# Mutating a minibinder against ApaG

A phenylalanine on a β-strand of ApaG, a protein from Pseudomonadota, lies where the helix and last strand of a 63-residue minibinder converge on their target.

Target sequence: MSAGVRVEVHVKPEYAEVHSDPGNRRYLFIYHVSIYNAGTVSVQLLSRYWQISDADGRVEEVQGDGVVGQQPVIAAGQAFYYHSFCVLETPVGCMQGSYRMSRPDDGEVFDVPIAAFTLAVPGSLN

Starting binder: RIIRIVPYEANSFEEKIDKVLEFLDKKEEDDDDEDDDYELIFIDENGNESSAHITSNGFVPYH

Structure prediction before any mutation:
Amino acid sequence: MSAGVRVEVHVKPEYAEVHSDPGNRRYLFIYHVSIYNAGTVSVQLLSRYWQISDADGRVEEVQGDGVVGQQPVIAAGQAFYYHSFCVLETPVGCMQGSYRMSRPDDGEVFDVPIAAFTLAVPGSLN
Amino acid sequence: RIIRIVPYEANSFEEKIDKVLEFLDKKEEDDDDEDDDYELIFIDENGNESSAHITSNGFVPYH
């Protein structure tokens, strides 16, 4: 971990029934992300990496610059919020990943893990 | 494997979802079994870009 850096990532997924079509194996999930800078120095989000898996064991990886078209600088004690979506062919899946970030003051680059979370249609886990 | 770029204008989260779902319908109708991936690029009225990656397996992580 870089000195003065403490970043907390929280994700809340939700199933978007309106955009889904189970009869055509389409399950759309919206996920809400909060990136909180609990450290003492600013950080800048550069890129994200996601590993996405479904109930059939398929796994895909995605990497790209920024999030939702932005590379925000998050000051100490502040948070950046965004939401996004993911389409699966099964009613259950999993996402995990990391953000690549930097400290703008010296350009040091580091990764922040995104803990695995489950995407699930309500009631499908039982 | 070829990644094909498909540009769209979309100003809202809902428009981006609609474009992705329309693309998935059209991809299936075209009956192209090639293992191509697609990168859908969305540009809003302010010039901001976002994208969705569509894999041959049907995953669509939006970012």
């Amino acid at each position: 971990m870089s000195a003065g850096v403490r970043v907390e990532v929280h994700v809340k997924p939700e199933y978007a029934e309106v955009h889904s079509d189970p009869g055509n194996r389409r399950y759309l999930f919206i996920y809400h992300v909060s990136i909180y800078n609990a450290g003492t120095v600013s950080v800048q989000l550069l890129s994200r990496y996601w590993q996405i898996s479904d109930a059939d064991g398929r796994v895909e990886e995605v990497q790209g610059d920024g999030v939702v078209g932005q590379q925000p600088v998050i000051a100490a004690g502040q948070a950046f919020y965004y939401h996004s979506f993911c389409v699966l062919e099964t009613p259950v899946g999993c996402m995990q990943g990391s953000y690549r970030m930097s400290r703008p003051d010296d350009g040091e680059v580091f990764d922040v893990p995104i803990a695995a979370f489950t995407l699930a249609v309500p009631g499908s886990l039982n | 494997r070829i990644i094909r770029i498909v540009p769209y204008e979309a100003n809202s989260f809902e428009e981006k979802i609609d474009k992705v779902l329309e693309f998935l319908d059209k991809k299936e109708e075209d009956d192209d079994d090639e293992d191509d991936d697609y990168e859908l690029i969305f540009i809003d009225e302010n010039g901001n870009e976002s994208s969705a990656h569509i894999t041959s397996n049907g995953f669509v992580p939006y970012h």

This residue, target Phe85, meets binder Phe13, Ile17 and Val20 on the helix and Tyr62 on the strand. All structures and binding outcomes here are computational predictions, and none has been measured. Each step mutates the reference, the best design so far, and its mutations carry forward only if it comes out ahead.

## 1. Positions 24, 55, 57 and 63

Mutating leucine 24 to glutamine, threonine 55 to histidine, asparagine 57 to tyrosine and histidine 63 to glutamate puts the binder behind in the prediction. Glu63 forms a salt bridge with target Arg48 but loses the backbone hydrogen bond to target Val68, while Gln24 only grazes target Arg26. His55 and Tyr57 both hydrogen-bond to target Glu60. The new polar contacts may not repay the lost packing and backbone pairing.

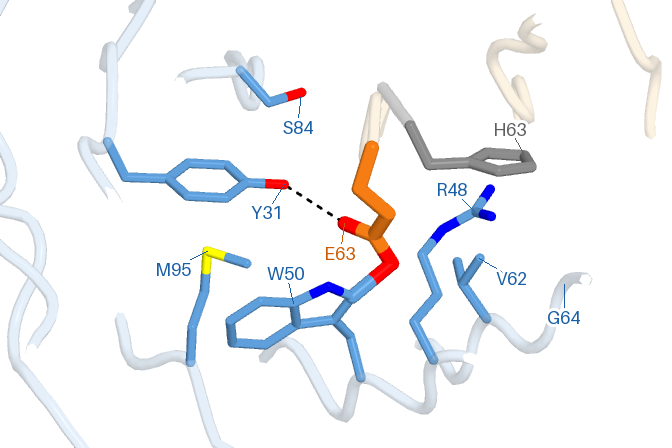
Histidine 63 to glutamate near target Arg48, Trp50 and Val62, with the old side chain gray, the new one orange and target residues blue. Each close-up shows one of several predicted models, with close polar atoms joined by dashes; only those that persist from model to model count as bonds in the text.

## 2. Positions 20 and 57

With valine 20 to leucine and asparagine 57 to aspartate, the design is predicted to bind more weakly. Leu20 still touches target Phe85. In the binder loop, Asp57 replaces a hydrogen bond to target Glu60 with a nearby negative charge, making repulsion a plausible cause.

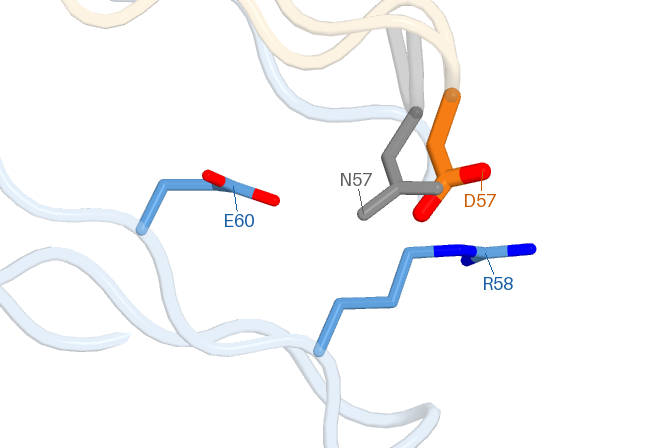
Asparagine 57 to aspartate beside target Arg58 and Glu60.

## 3. Positions 49 and 62

Glutamate 49 to histidine with tyrosine 62 to phenylalanine comes out about level in the prediction, so the reference stays. Either residue at 49 merely brushes target Val68 and Gly69. Phe62 still rests against target Phe85, and the loss of its backbone hydrogen bonds to target Ser84 and Phe85 has little apparent cost.

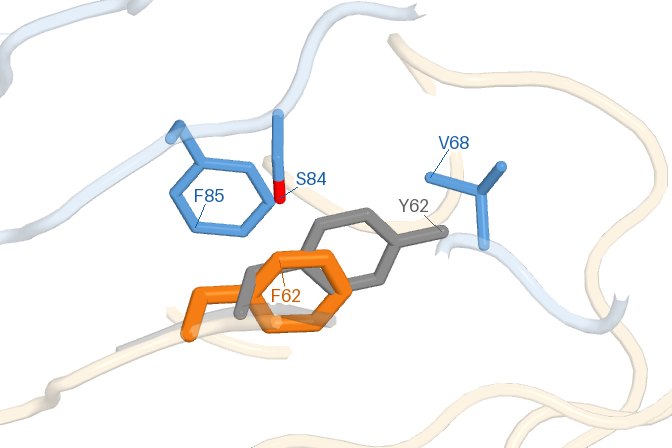
Tyrosine 62 to phenylalanine with target Val68, Ser84 and Phe85.

## 4. Positions 24, 28, 49 and 62

A variant combining leucine 24 to glutamate, glutamate 28 to alanine, glutamate 49 to arginine and tyrosine 62 to phenylalanine is predicted to bind worse. Glu24 loses most of leucine's contact with target Arg26, Ala28 has no lasting partner, and Arg49 skims target Gly69. Since Phe62 is tolerated in step 3, looser helix packing is a likelier explanation.

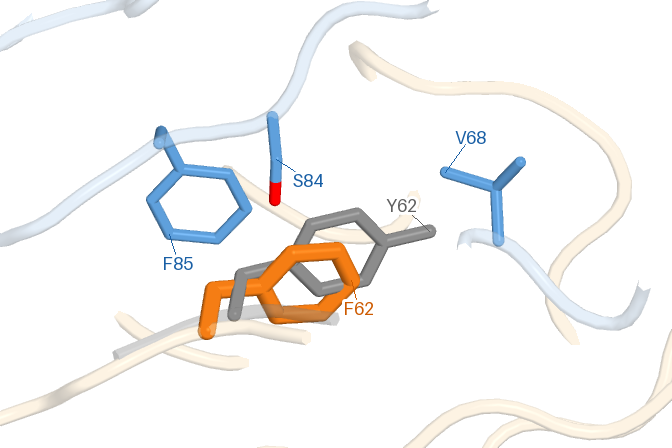
Target Val68, Ser84 and Phe85 around the mutation of tyrosine 62 to phenylalanine.

## 5. Positions 32, 33, 53 and 60

Together, aspartate 32 to glutamate, aspartate 33 to leucine, histidine 53 to leucine and valine 60 to alanine come out ahead in the prediction. Leu53 reaches target Val62, a nonpolar match that histidine does not make. Ala60 keeps both packing and backbone pairing with target Val87, which binder Leu24 now also meets, perhaps because alanine leaves room. Binder loop positions 32 and 33 remain off the interface. All four mutations enter the reference.

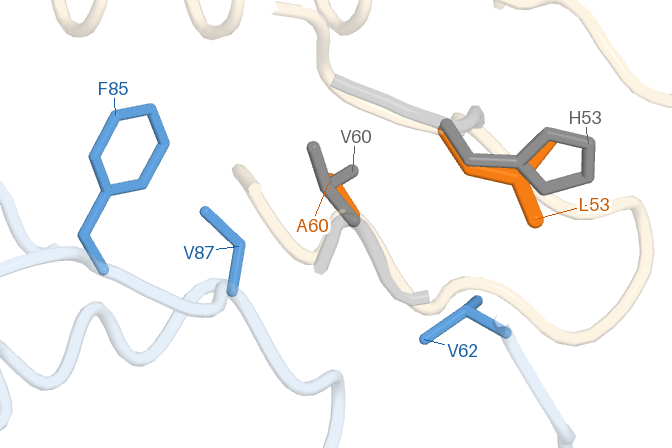
Valine 60 to alanine and histidine 53 to leucine near target Val62, Phe85 and Val87.

## 6. Positions 2, 7, 49 and 53

Changing isoleucine 2 to glutamate, proline 7 to aspartate, glutamate 49 to valine and leucine 53 to phenylalanine weakens predicted binding. Binder positions 2 and 7 do not engage the target, and 49 hardly does. Phe53 retains contact with target Val62, but binder Asn57 and Tyr62 lose target Val59 and Val68, respectively. The larger ring may shift its neighbors, though effects on the binder's fold are also possible.

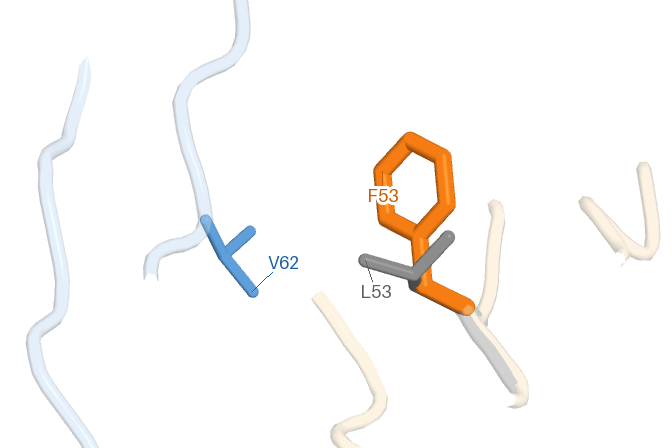
Leucine 53 to phenylalanine beside target Val62.

## 7. Positions 17 and 21

Isoleucine 17 to lysine with leucine 21 to phenylalanine falls far behind in the prediction. In the reference, Ile17 sits among target His19, Leu28 and Phe85, and Leu21 lies against target Arg26. The variant cannot be placed reliably, so its contacts are unknown, but burying lysine's charge in that largely nonpolar patch is probably costly.

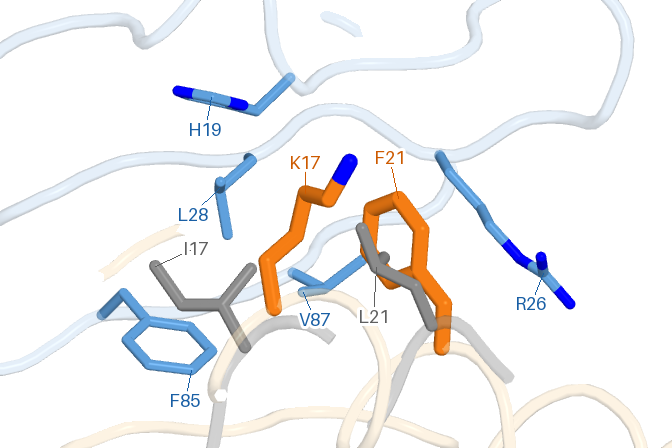
Isoleucine 17 to lysine and leucine 21 to phenylalanine with target His19, Arg26, Leu28 and Phe85.

## 8. Positions 14 and 50

After glutamate 14 to aspartate and serine 50 to leucine, the design is predicted to bind worse. Asp14 preserves the hydrogen bond to target His19, and Leu50 touches target Gly69 as well as Val68. Binder Tyr62, however, loses target Val68, and binder His63 loses its backbone hydrogen bond to target Arg48. The bulkier leucine may disturb the seating of the binder's C-terminus.

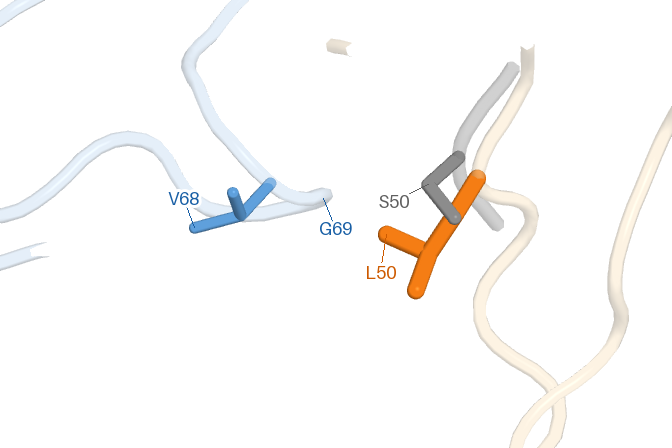
Serine 50 to leucine next to target Val68 and Gly69.

## 9. Positions 13 and 16

Phenylalanine 13 to methionine plus lysine 16 to histidine comes out behind in the prediction. Met13 stays on target His83, Ser84 and Phe85 but no longer reaches target Ile30. His16 engages target Phe85 more fully than lysine does, which may not compensate for losing the broad aromatic face at 13.

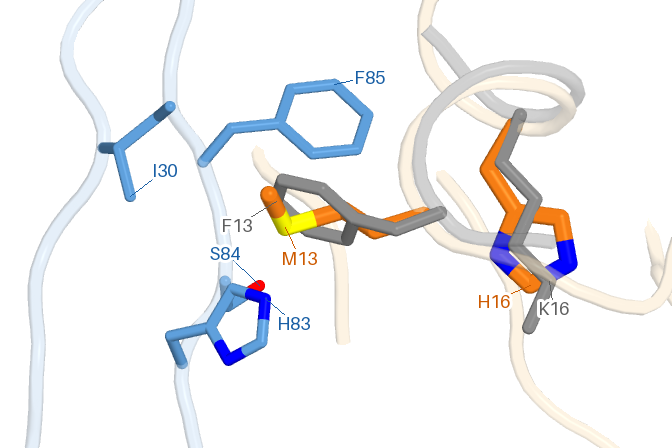
Phenylalanine 13 to methionine and lysine 16 to histidine near target Ile30, His83, Ser84 and Phe85.

## 10. Positions 21 and 24

The binder carrying leucine 21 to methionine and leucine 24 to phenylalanine is predicted to bind more weakly. Both positions still meet target Arg26, and Phe24 keeps target Val87. The losses lie elsewhere, including hydrogen bonds from binder Glu28 to target Asn24 and from binder Asn57 to target Val59. Extra bulk on the helix may nudge the whole binder.

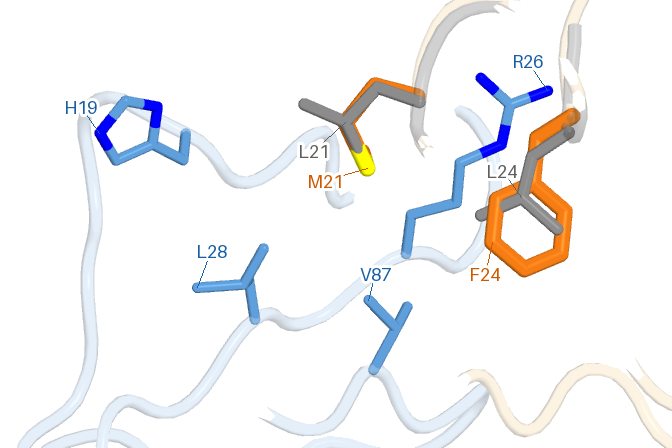
Leucine 21 to methionine and leucine 24 to phenylalanine with target His19, Arg26, Leu28 and Val87.

## 11. Positions 24 and 63

With leucine 24 to isoleucine and histidine 63 to leucine, the design is predicted to bind more tightly. Ile24 keeps target Arg26 and Val87. Leu63 gives up histidine's side-chain hydrogen bond to target Arg48 but retains the backbone bonds to target Arg48 and Val68. Leucine may better suit its packing partners, target Val62 and the hydrocarbon stem of Arg48, although no new contact explains the gain. Both mutations carry forward.

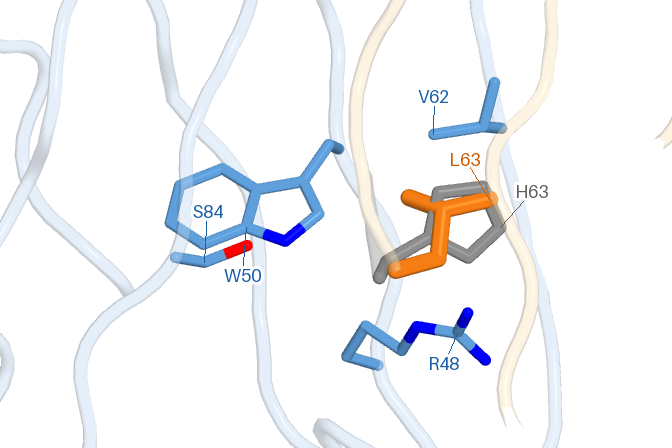
Histidine 63 to leucine among target Arg48, Trp50, Val62 and Ser84.

## 12. Positions 53 and 60

Mutating leucine 53 to alanine and alanine 60 to isoleucine leaves the design far behind in the prediction. Ala53 still touches target Val62, with less surface to offer. Ile60 keeps its backbone pairing with target Val87, but neither it nor binder Ile24 now nestles against that residue. This suggests that 60 should be small and 53 larger, though, as in step 5, their effects cannot be separated.

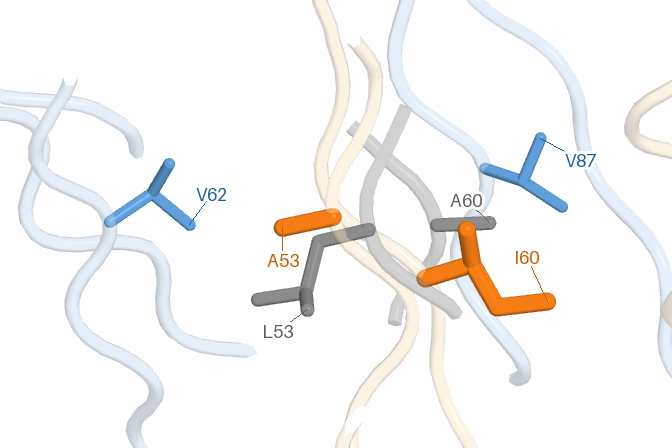
Alanine 60 to isoleucine and leucine 53 to alanine beside target Val62 and Val87.

## 13. Positions 24 and 62

Isoleucine 24 to leucine with tyrosine 62 to phenylalanine is predicted to bind worse. Leu24 holds target Val87 but loses target Arg26. Phe62 remains on target Phe85 while giving up packing against target Val68 and Ser84, and binder Ser50 also leaves Val68. Given the level result in step 3, the missing hydroxyl cannot be assigned sole blame.

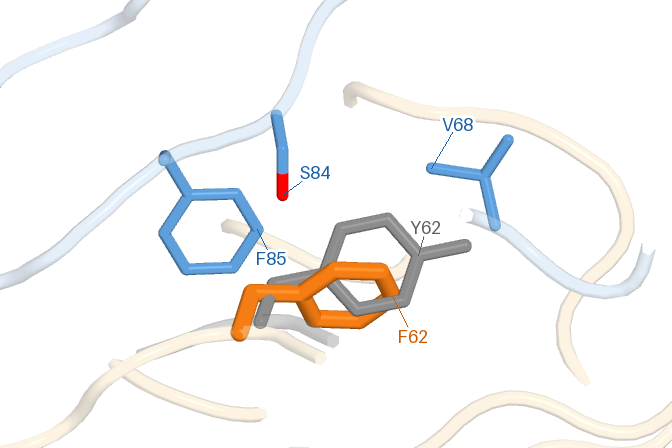
Tyrosine 62 to phenylalanine near target Val68, Ser84 and Phe85.

## 14. Positions 17 and 21

A design with isoleucine 17 to asparagine and leucine 21 to isoleucine is predicted to bind far more weakly. No dependable binding arrangement emerges. Isoleucine keeps position 21 nonpolar, so the likelier problem is polar Asn17, a poor substitute for the hydrocarbon that covers target Leu28 and Phe85.

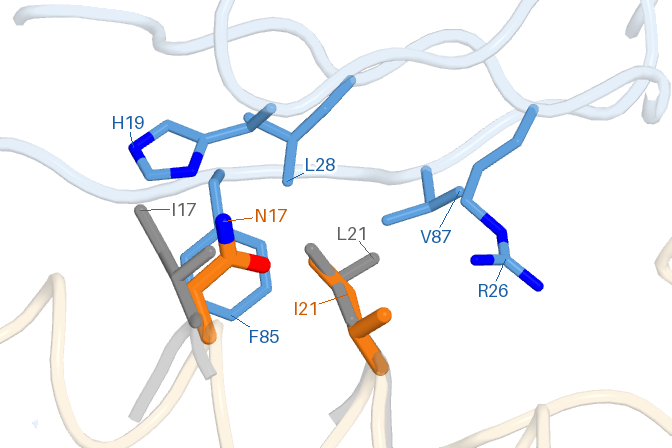
Isoleucine 17 to asparagine and leucine 21 to isoleucine, overlaid on the reference pose near target His19, Arg26, Leu28 and Phe85.

## 15. Positions 13 and 14

Phenylalanine 13 to tyrosine and glutamate 14 to tyrosine together come out far behind in the prediction. Tyr13 keeps the ring's contacts and adds a hydrogen bond to the backbone of target Ser84. Tyr14 leans on target His19 instead of hydrogen-bonding to it. Losing that bond or burying a hydroxyl may hurt, but the contacts do not explain so large a drop.

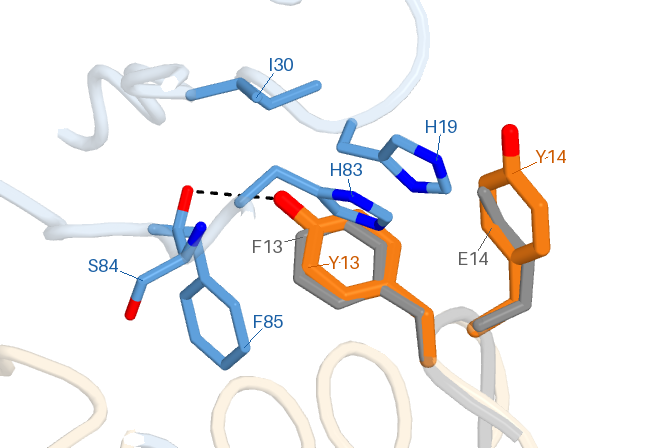
Phenylalanine 13 to tyrosine and glutamate 14 to tyrosine with target His19, Ile30, Ser84 and Phe85.

## 16. Positions 13 and 17

Combining phenylalanine 13 to tyrosine with isoleucine 17 to tyrosine gives a design predicted to bind far worse. Its position on the target is too uncertain to assign contacts. Both original side chains adjoin target Phe85, where larger, more polar tyrosines may fit poorly. Either mutation could be responsible.

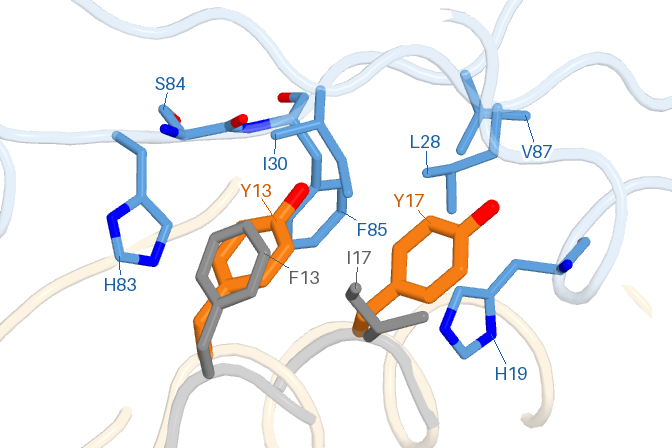
Isoleucine 17 to tyrosine and phenylalanine 13 to tyrosine, overlaid on the reference pose near target His19, Leu28, Ile30 and Phe85.

## 17. Positions 17 and 63

Isoleucine 17 to phenylalanine plus leucine 63 to valine lands far behind in the prediction. Phe17 keeps isoleucine's partners, but binder Phe13, Glu14 and Leu21 lose their links to target Ile30, His19 and Arg26, respectively. The ring may pry the helix away, suggesting that shape matters here as well as hydrophobicity. Val63 gains target Trp50 but loses backbone pairing with target Val68, which may also contribute.

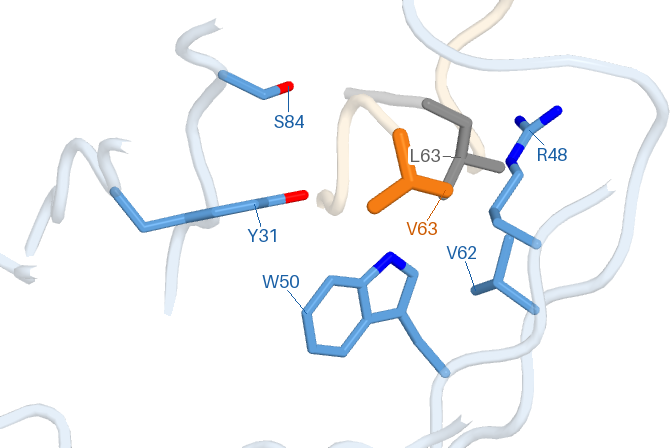
Leucine 63 to valine among target Arg48, Trp50 and Val62.

## 18. Positions 55 and 61

With threonine 55 to serine and proline 61 to isoleucine, the design is predicted to bind better. Ser55 stays against target Glu60 and adds a hydrogen bond to it. Where proline touches target Ile52 and Cys86, Ile61 meets target Trp50, Ile52 and Val62. Isoleucine generally suits a β-strand better than proline and offers more nonpolar surface, so either mutation could account for the gain. Both are kept.

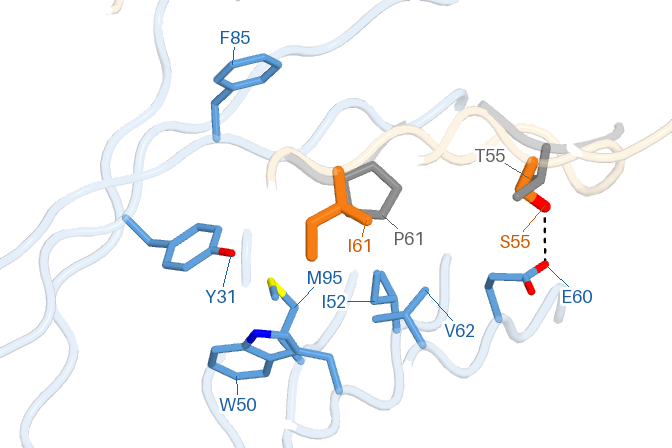
Proline 61 to isoleucine and threonine 55 to serine with target Trp50, Ile52, Glu60 and Val62.

## The resulting design

The step 18 design is the best overall and is predicted to bind far better than the start. It carries Ile24, Glu32, Leu33, Leu53, Ser55, Ala60, Ile61 and Leu63.

Final binder: RIIRIVPYEANSFEEKIDKVLEFIDKKEEDDELEDDDYELIFIDENGNESSALISSNGFAIYL

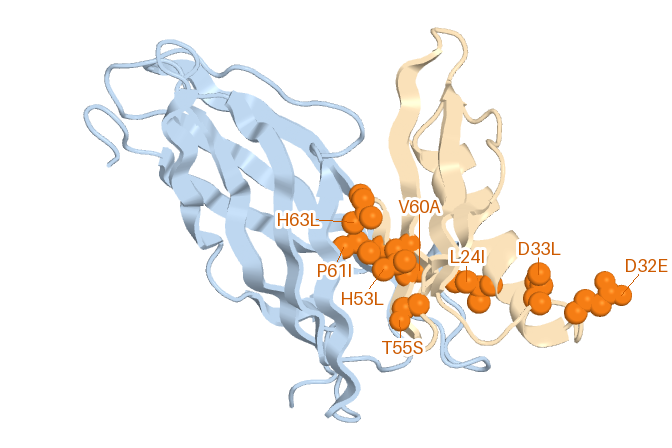
The final complex, with the target pale blue, the binder pale orange and side chains that differ from the start as orange spheres.

## What the predictions favor against ApaG

Every step combines mutations, so single-position preferences are inferences. On the binder helix, the predictions favor a closely fitted nonpolar face of Phe13, Ile17 and Val20 around target Phe85. Position 17 appears least tolerant: every variant with a charged, polar or aromatic residue there falls far behind. Aliphatic side chains at binder 21 and 24 lie along target Arg26, which forms salt bridges with binder Asp25 and Glu28, while binder Glu14 hydrogen-bonds to target His19.

Toward the binder's C-terminus, they favor backbone pairing with target Val87, Phe85 and Val68, supported by aromatic residues at binder 59 and 62, a small one at 60, and leucine or isoleucine at 53, 61 and 63 around target Val62. Neutral hydrogen-bond donors at binder 55 and 57 suit target Glu60. The predictions argue against acidic residues at binder 57 and 63, polar ones at 24, replacing Phe13, and added bulk at 17, 50 or 60.